The target is a carboxypeptidase-like regulatory domain-containing protein from Cyclobacteriaceae, possibly just one domain of it. The binding site consists mostly of beta strands, with a few loop residues alongside, and the binder is a nanobody.

Target sequence: MEIKGKVLAKEGAPIEGATVMVVDGPGSWSDMAAITSKTGEFSLDVNEAGVFKVSVFFNNQSKNYSLEPSSKNQEIVFK

Starting nanobody: QVQLVESGGGVVQPGRSLRLSCAASGSTSGIYIVGWYRQAPGKQRELVASINIGTGTTNYADSVKGRFTISRDNSKNTMYLQMNSLKPEDTAVYYCYALKTLAILGGSEIMKAYWGQGTQVTVSS

Backbone model:
Amino acid sequence: MEIKGKVLAKEGAPIEGATVMVVDGPGSWSDMAAITSKTGEFSLDVNEAGVFKVSVFFNNQSKNYSLEPSSKNQEIVFK
Amino acid sequence: QVQLVESGGGVVQPGRSLRLSCAASGSTSGIYIVGWYRQAPGKQRELVASINIGTGTTNYADSVKGRFTISRDNSKNTMYLQMNSLKPEDTAVYYCYALKTLAILGGSEIMKAYWGQGTQVTVSS
Repeated sequence: MEIKGKVLAKEGAPIEGATVMVVDGPGSWSDMAAITSKTGEFSLDVNEAGVFKVSVFFNNQSKNYSLEPSSKNQEIVFK
Repeated sequence: QVQLVESGGGVVQPGRSLRLSCAASGSTSGIYIVGWYRQAPGKQRELVASINIGTGTTNYADSVKGRFTISRDNSKNTMYLQMNSLKPEDTAVYYCYALKTLAILGGSEIMKAYWGQGTQVTVSS
């Protein structure tokens, strides 16, 4: 199962080099993290269905998001 | 495998300082992101500080900027969190973490996170 998508700035530009990291989830949640690509893309391979807490940090800012595994790309607007 | 061991936690009065240490052992090649998260009772884990070893770039939570400093001793495979001007709201279990590269796909770096067992910091009068 995957949580995949893009990290975008509030004007819609992709954010490269952001850290995307699972920090909580169902059961024995996954120890997966990623650095976003030039197009802002990431993928986290997770072990279970359910809601994962995903920490995103970039440029001296950080936020947590609630995400679920999906076949569709998810867009995270990072402020 | 990577093992991380935190130390330096304790009980201190508000306004005082603590220095946390995180020693890494095992297969540490490929670790380029290290840092600290904390978790207070009933709250989510939140980023405290991180450092990208390759670029030297640091990140801090707004709540700790100007008070906390992350650093590394390259010769000792150890990172530190200097915590100054401690407040009761800094009370939490502090976890060090390290991100080890597994692969690069489509320009995205895929990593595995390793966590320590945590060290308690309590700030109270």

Every structure and outcome here comes from computation, with no experimental measurement. Numbering runs sequentially along each chain, without an antibody scheme. All changes are in the nanobody, and each mutant is built from and compared with the parent sequence, meaning the best design so far.

## Mutant 1

What happens with aspartate in place of Thr58 and histidine in place of Tyr97?

Prediction: A large loss, with no reliable binding arrangement. In the parent, Thr58 only grazes target Asn60, while Tyr97 in CDR3 rests against target Met21. Smaller, more polar histidine may cover that hydrophobic side chain poorly.

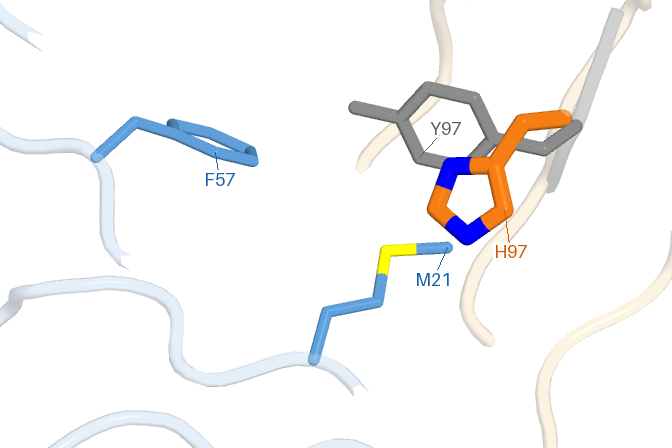
Histidine at 97 overlaid on the parent pose near target Met21 and Phe57, with old side chains gray, new ones orange and target residues blue. Dashes in these pictures mark polar contacts in a single prediction; some don't hold up in repeat predictions, and the text doesn't count them.

## Mutant 2

How does leucine in place of Asn59 fare, with arginine for Tyr97 and isoleucine for Leu99?

Prediction: Binding is greatly reduced, and no convincing complex forms. Leucine's side chain cannot reproduce the hydrogen bond from binder Asn59 to target Asn60's backbone. The other changes alter two residues covering target Met21, bringing charge to a nonpolar patch.

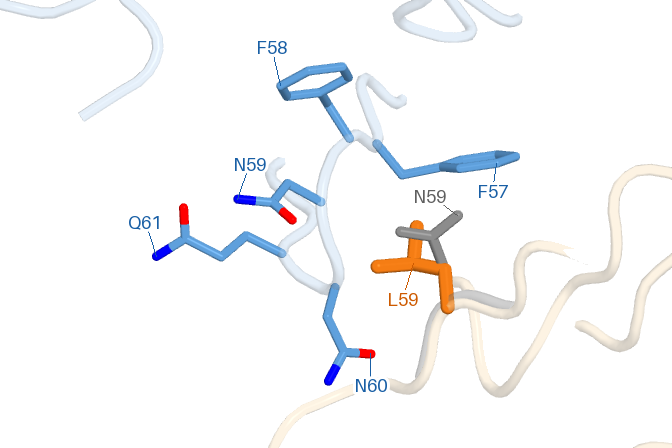
Leucine at 59 overlaid on the parent pose, beside target Phe57 through Gln61.

## Mutant 3

What about alanine in place of Gly106 and aspartate in place of Glu109?

Prediction: These CDR3 changes strongly destabilize the complex, leaving its geometry uncertain. Gly106 only skims target Ser37, but Glu109 lies against target Ile35 and pairs with its backbone. Aspartate favors strands less, and alanine restricts the loop, so either could interfere.

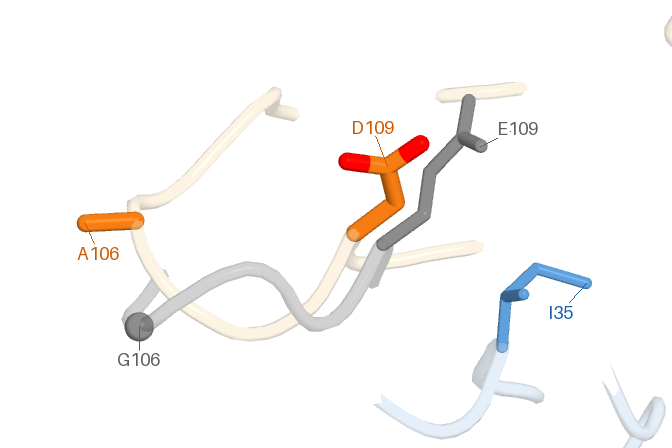
Aspartate at 109 and alanine at 106, with target Ile35.

## Mutant 4

What follows from methionine in place of Ile33 and lysine in place of Gly106?

Prediction: Binding is reduced. CDR1 position 33 trades target Ile35 for Thr19 and Phe57, while Lys106 stays peripheral. Despite new contacts elsewhere, framework Tyr37 loses its packing against target Met21 and Ser55, suggesting a shifted fit.

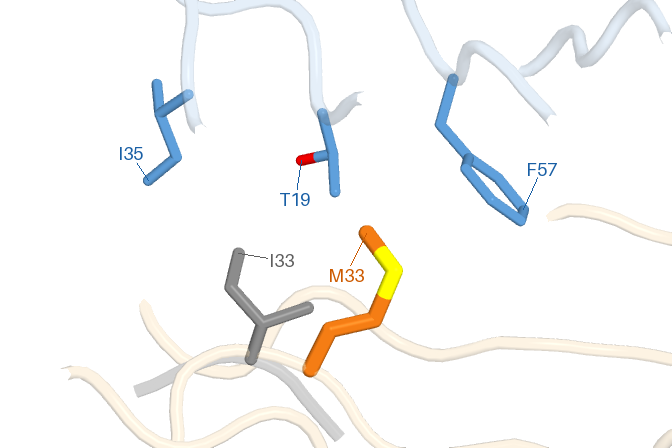
Methionine at 33 with target Thr19, Ile35 and Phe57.

## Mutant 5

How do isoleucine in place of Glu109 and leucine in place of Met111 compare?

Prediction: A gain, making this the parent sequence. Both keep their backbone hydrogen bonds, 109 to target Ile35 and 111 to target Ala33, and binder Tyr32 now meets Ile35. Strand-favoring isoleucine and nonpolar leucine plausibly suit this hydrophobic strand, though their contributions cannot be separated.

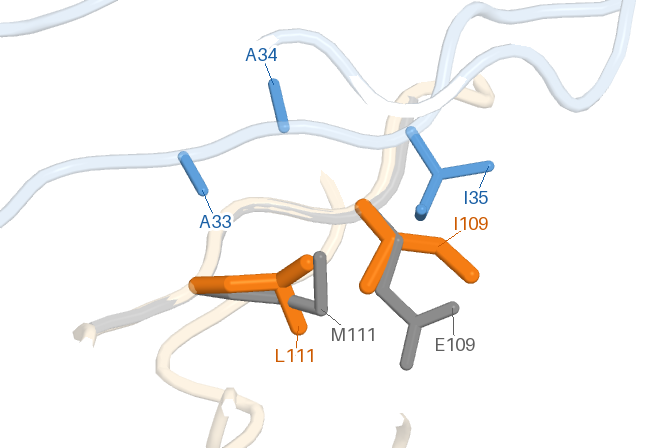
Isoleucine at 109 and leucine at 111 along target Ala33, Ala34 and Ile35.

## Mutant 6

What does valine in place of both Asn59 and Leu111 do, with lysine for Tyr97?

Prediction: Binding drops sharply, without a dependable docking. Valine cannot hydrogen-bond through its side chain to target Asn60, lysine brings charge toward target Met21, and a shorter residue at 111 may cover target Ala33 through Ile35 less fully.

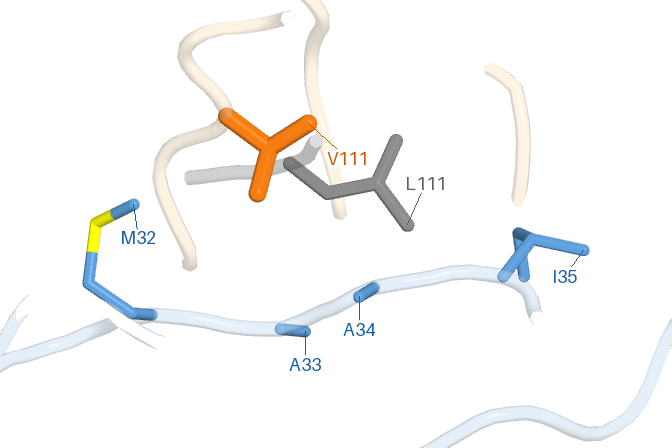
Valine at 111 overlaid on the parent pose, beside target Met32 through Ile35.

## Mutant 7

What is the effect of isoleucine in place of both Thr58 and Leu105?

Prediction: Binding is essentially unchanged, so the parent stays. Position 58 in CDR2 still just brushes target Asn60, and 105 in CDR3 has no lasting contact before or after.

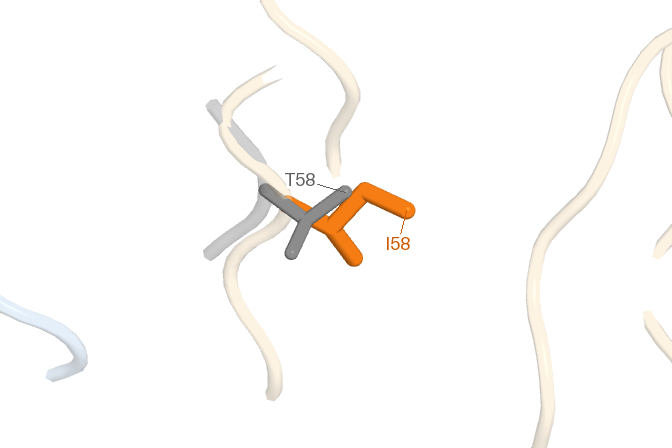
Isoleucine at 58, with no target residue close enough to draw.

## Mutant 8

What comes of arginine in place of Gly54 and isoleucine in place of Ser108?

Prediction: The complex is stabilized, and both changes carry forward. Position 108 exchanges a hydrogen bond to target Ile35's backbone for packing against target Glu41 and Phe42. That nonpolar contact is the likelier cause, since CDR2 position 54 never steadily engages the target, but neither change is tested alone.

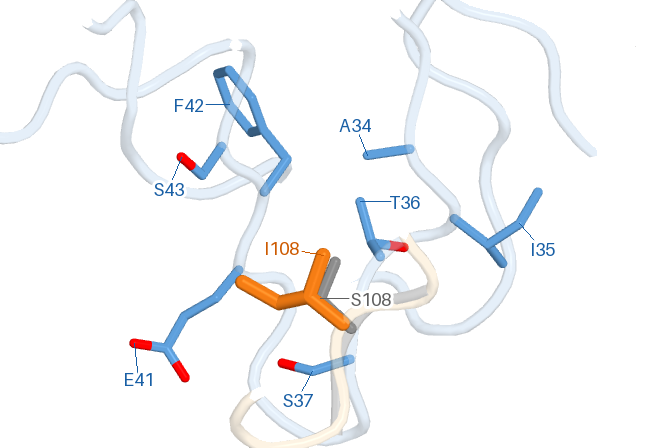
Isoleucine at 108 with target residues including Ile35, Glu41 and Phe42.

## Mutant 9

How does isoleucine in place of both Thr28 and Leu105 fare, with arginine for Lys112?

Prediction: No appreciable difference, and the parent is retained. Positions 28 and 105 remain without regular target partners. Arginine preserves lysine's positive charge and its marginal contact with target Asp31.

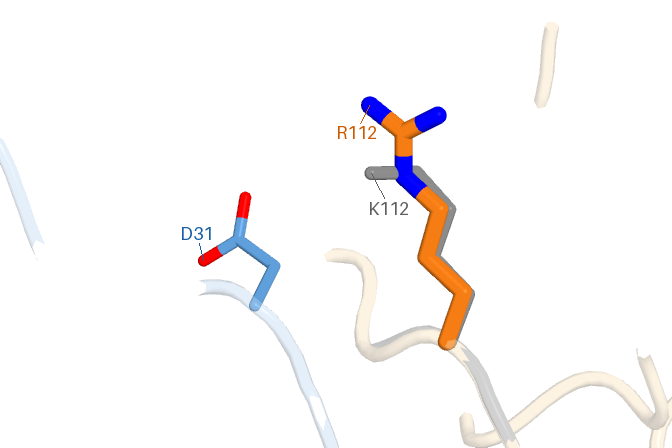
Arginine at 112 with target Asp31.

## Mutant 10

What happens with phenylalanine in place of Tyr97, lysine for Ile108 and tyrosine for Leu111?

Prediction: A large loss, with no trustworthy placement. Phenylalanine keeps a ring for target Met21 but lacks the hydroxyl. Lysine replaces a hydrophobic partner of target Phe42, and tyrosine may crowd target Ala33 through Ile35.

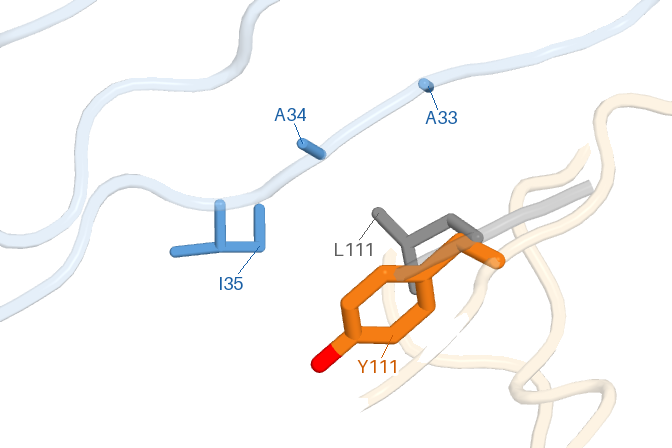
Tyrosine at 111 overlaid on the parent pose, beside target Ala33 through Ile35.

## Mutant 11

What about tyrosine in place of Ile108 and valine in place of Ile109?

Prediction: Binding is much reduced. Tyr108 leaves target Glu41 and Phe42 for Ser37 and Ser43, while Val109 retains its backbone pairing and packing with target Ile35. The ring may fit poorly where isoleucine sits, though valine also offers less nonpolar surface.

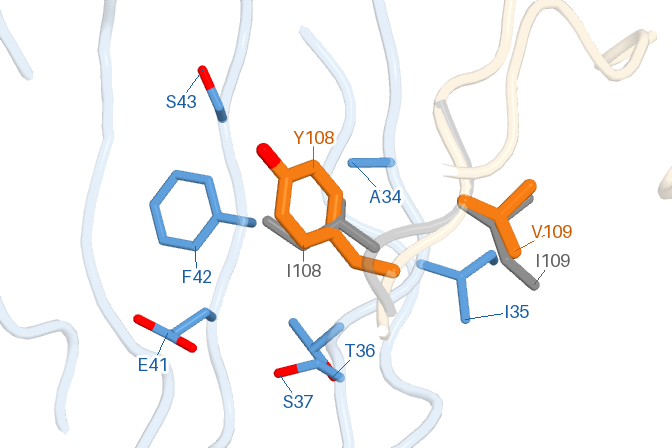
Tyrosine at 108 and valine at 109, with target residues including Ile35, Ser37, Phe42 and Ser43.

## Mutant 12

What follows from tryptophan in place of Tyr32, leucine for Ile109 and proline for Leu111?

Prediction: The complex is severely destabilized and has no well-defined arrangement. All three parent residues contact target Ile35. Proline is a likely culprit, because it lacks the backbone NH used in strand pairing, and 111 pairs with target Ala33.

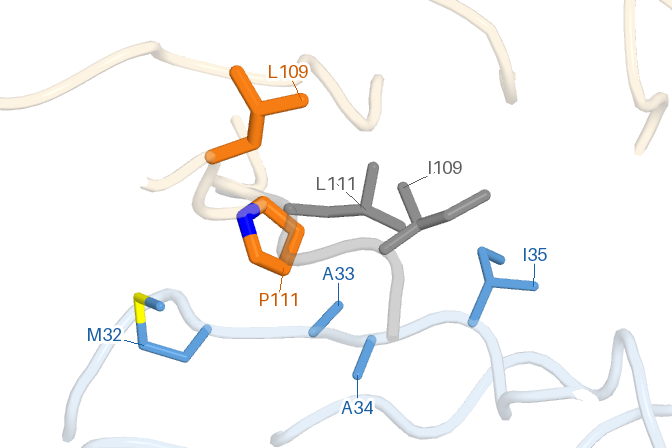
Proline at 111 and leucine at 109 overlaid on the parent pose, beside target Met32 through Ile35.

## Mutant 13

How do isoleucine in place of Gly107 and proline in place of Leu111 fare?

Prediction: Another large loss, with docking unresolved. Proline again may break the pairing with target Ala33. Gly107 only grazes target Ile35 and Ser37, but isoleucine could also stiffen the loop.

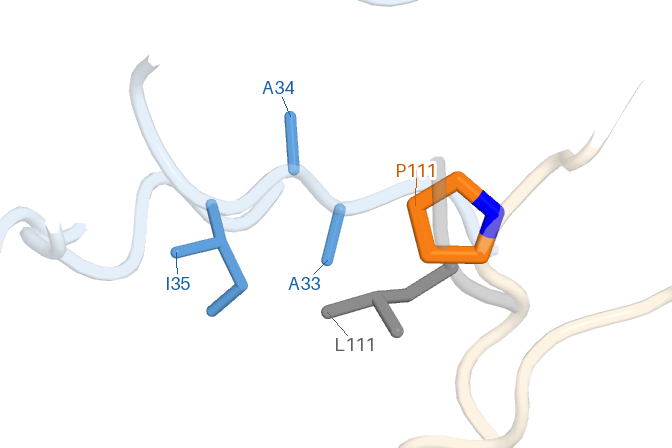
Proline at 111 overlaid on the parent pose, beside target Ala33 through Ile35.

## Mutant 14

What does glycine in place of Tyr32 do, with proline for Ile110 and phenylalanine for Leu111?

Prediction: Binding falls steeply, and no credible complex emerges. Glycine removes a side chain that meets target Ile35. Ile110 has little target contact, but proline there could distort the paired strand, and phenylalanine may be too bulky beside target Ala33.

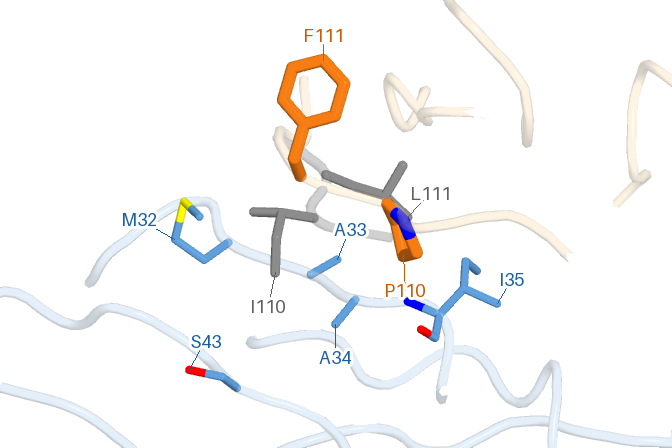
Proline at 110 and phenylalanine at 111 overlaid on the parent pose, near target Met32 through Ile35 and Ser43.

## Mutant 15

What is the effect of arginine in place of both Ile110 and Lys112?

Prediction: A loss. Arg110 gains salt bridges to target Glu2 and Asp45 and a hydrogen bond to Ser43, while Arg112 settles against target Asp31. These contacts do not explain the result, though exposed salt bridges often barely repay the cost of shedding water.

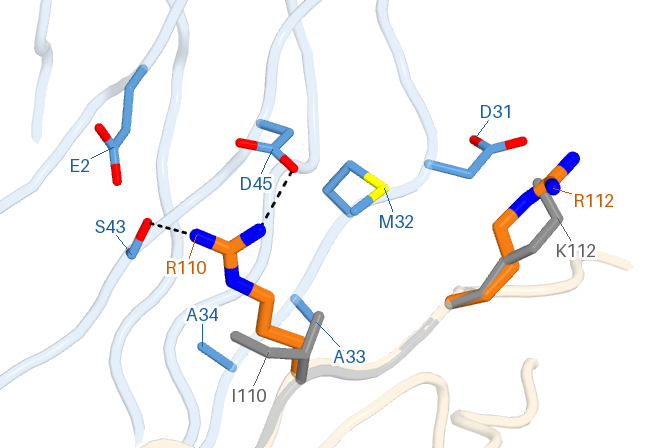
Arginines at 110 and 112, with target residues including Glu2, Asp31, Ser43 and Asp45.

## Mutant 16

What comes of methionine in place of Ile33 and valine in place of Leu99?

Prediction: Binding is greatly reduced. Shorter Val99 scarcely reaches target Met21 and Ala33, which leucine covers. Met33 again meets target Thr19 and Phe57, while binder Tyr37 loses packing against target Ser55 and binder Gln44 loses its hydrogen bond to target Asn64.

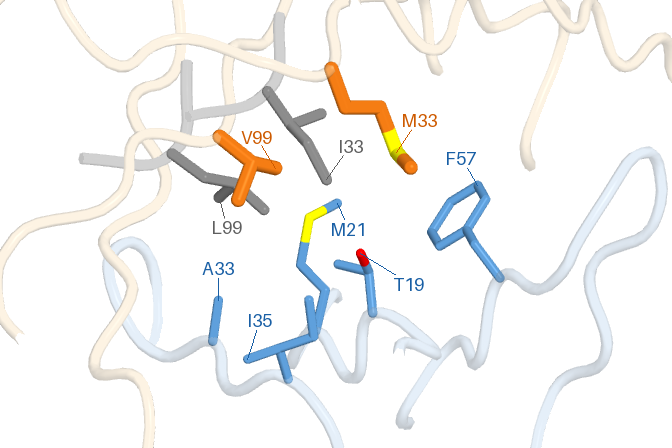
Valine at 99 and methionine at 33, with target residues including Thr19, Met21, Ala33 and Phe57.

## Mutant 17

What happens with leucine in place of Tyr32, isoleucine for Thr58 and methionine for Ile110?

Prediction: Binding is improved, and this becomes the parent sequence. The contacts offer no clear reason. Leu32 touches target Ile35 more lightly than tyrosine does, Ile58 still grazes target Asn60, and Met110 only skims target Ala33 and Ser43.

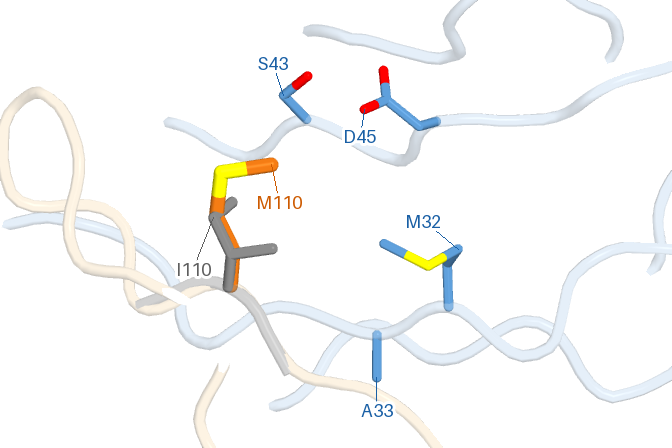
Methionine at 110 with target Met32, Ala33, Ser43 and Asp45.

## Mutant 18

How does methionine in place of both Ile33 and Tyr97 compare?

Prediction: The pair strongly destabilizes the complex. Met97 still contacts target Met21, but position 33 loses target Ile35. Framework Tyr37 loses target Val23 and Ser55, including the hydrogen bond, suggesting that the disturbance spreads across the interface.

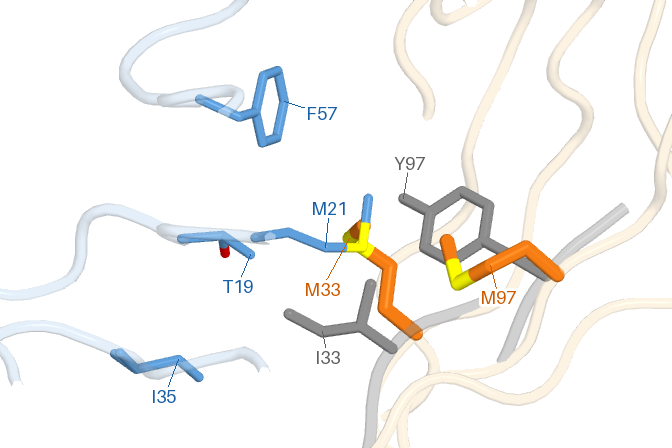
Methionines at 33 and 97, with target Thr19, Met21, Ile35 and Phe57.

## Mutant 19

What about threonine in place of Ile109 and alanine in place of Leu111?

Prediction: Binding is reduced. Both backbone pairings survive, and Thr109 still meets target Ile35, as does binder Leu32. Ala111, however, reaches only target Ala33, losing Ala34 and Ile35. Thinner hydrophobic coverage probably accounts for the loss.

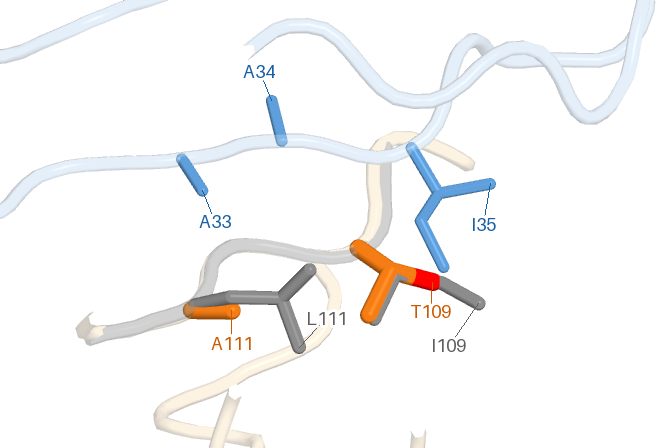
Threonine at 109 and alanine at 111 along target Ala33 through Ile35.

## What the target wants

Mutant 17 is the best design overall, a large predicted gain over the start, with a confidently modelled interface. It accumulates Leu32, Arg54, Ile58, Ile108, Ile109, Met110 and Leu111.

Final nanobody: QVQLVESGGGVVQPGRSLRLSCAASGSTSGILIVGWYRQAPGKQRELVASINIRTGTINYADSVKGRFTISRDNSKNTMYLQMNSLKPEDTAVYYCYALKTLAILGGIIMLKAYWGQGTQVTVSS

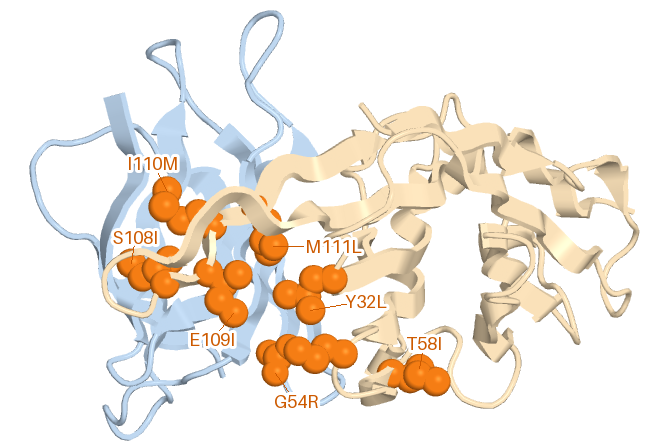
The final complex, with the target pale blue, the nanobody pale orange and side chains that differ from the start as orange spheres.

The predictions favor a CDR3 that pairs like a beta strand with the target, joining binder positions 109, 111 and 113 to target Ile35, Ala33 and Asp31. Medium-sized nonpolar side chains suit this stretch: isoleucine at 108 against target Glu41 and Phe42, isoleucine at 109 and leucine at 111.

They also favor keeping target Met21 covered by binder Tyr37, Tyr97, Leu99 and Trp115, and target Ile35 by binder Ile33. Around these patches, binder Leu47 lies against target Phe57, and binder Tyr37, Gln44 and Asn59 hydrogen-bond to target Ser55, Asn64 and Asn60, respectively.

The predictions disfavor replacing Tyr97 or Asn59, methionine at 33, proline in the paired strand, rings at 108 or 111, and shorter side chains at 99 or 111. Added salt bridges at 110 bring no predicted gain. Because every mutant combines changes, these preferences remain inferences.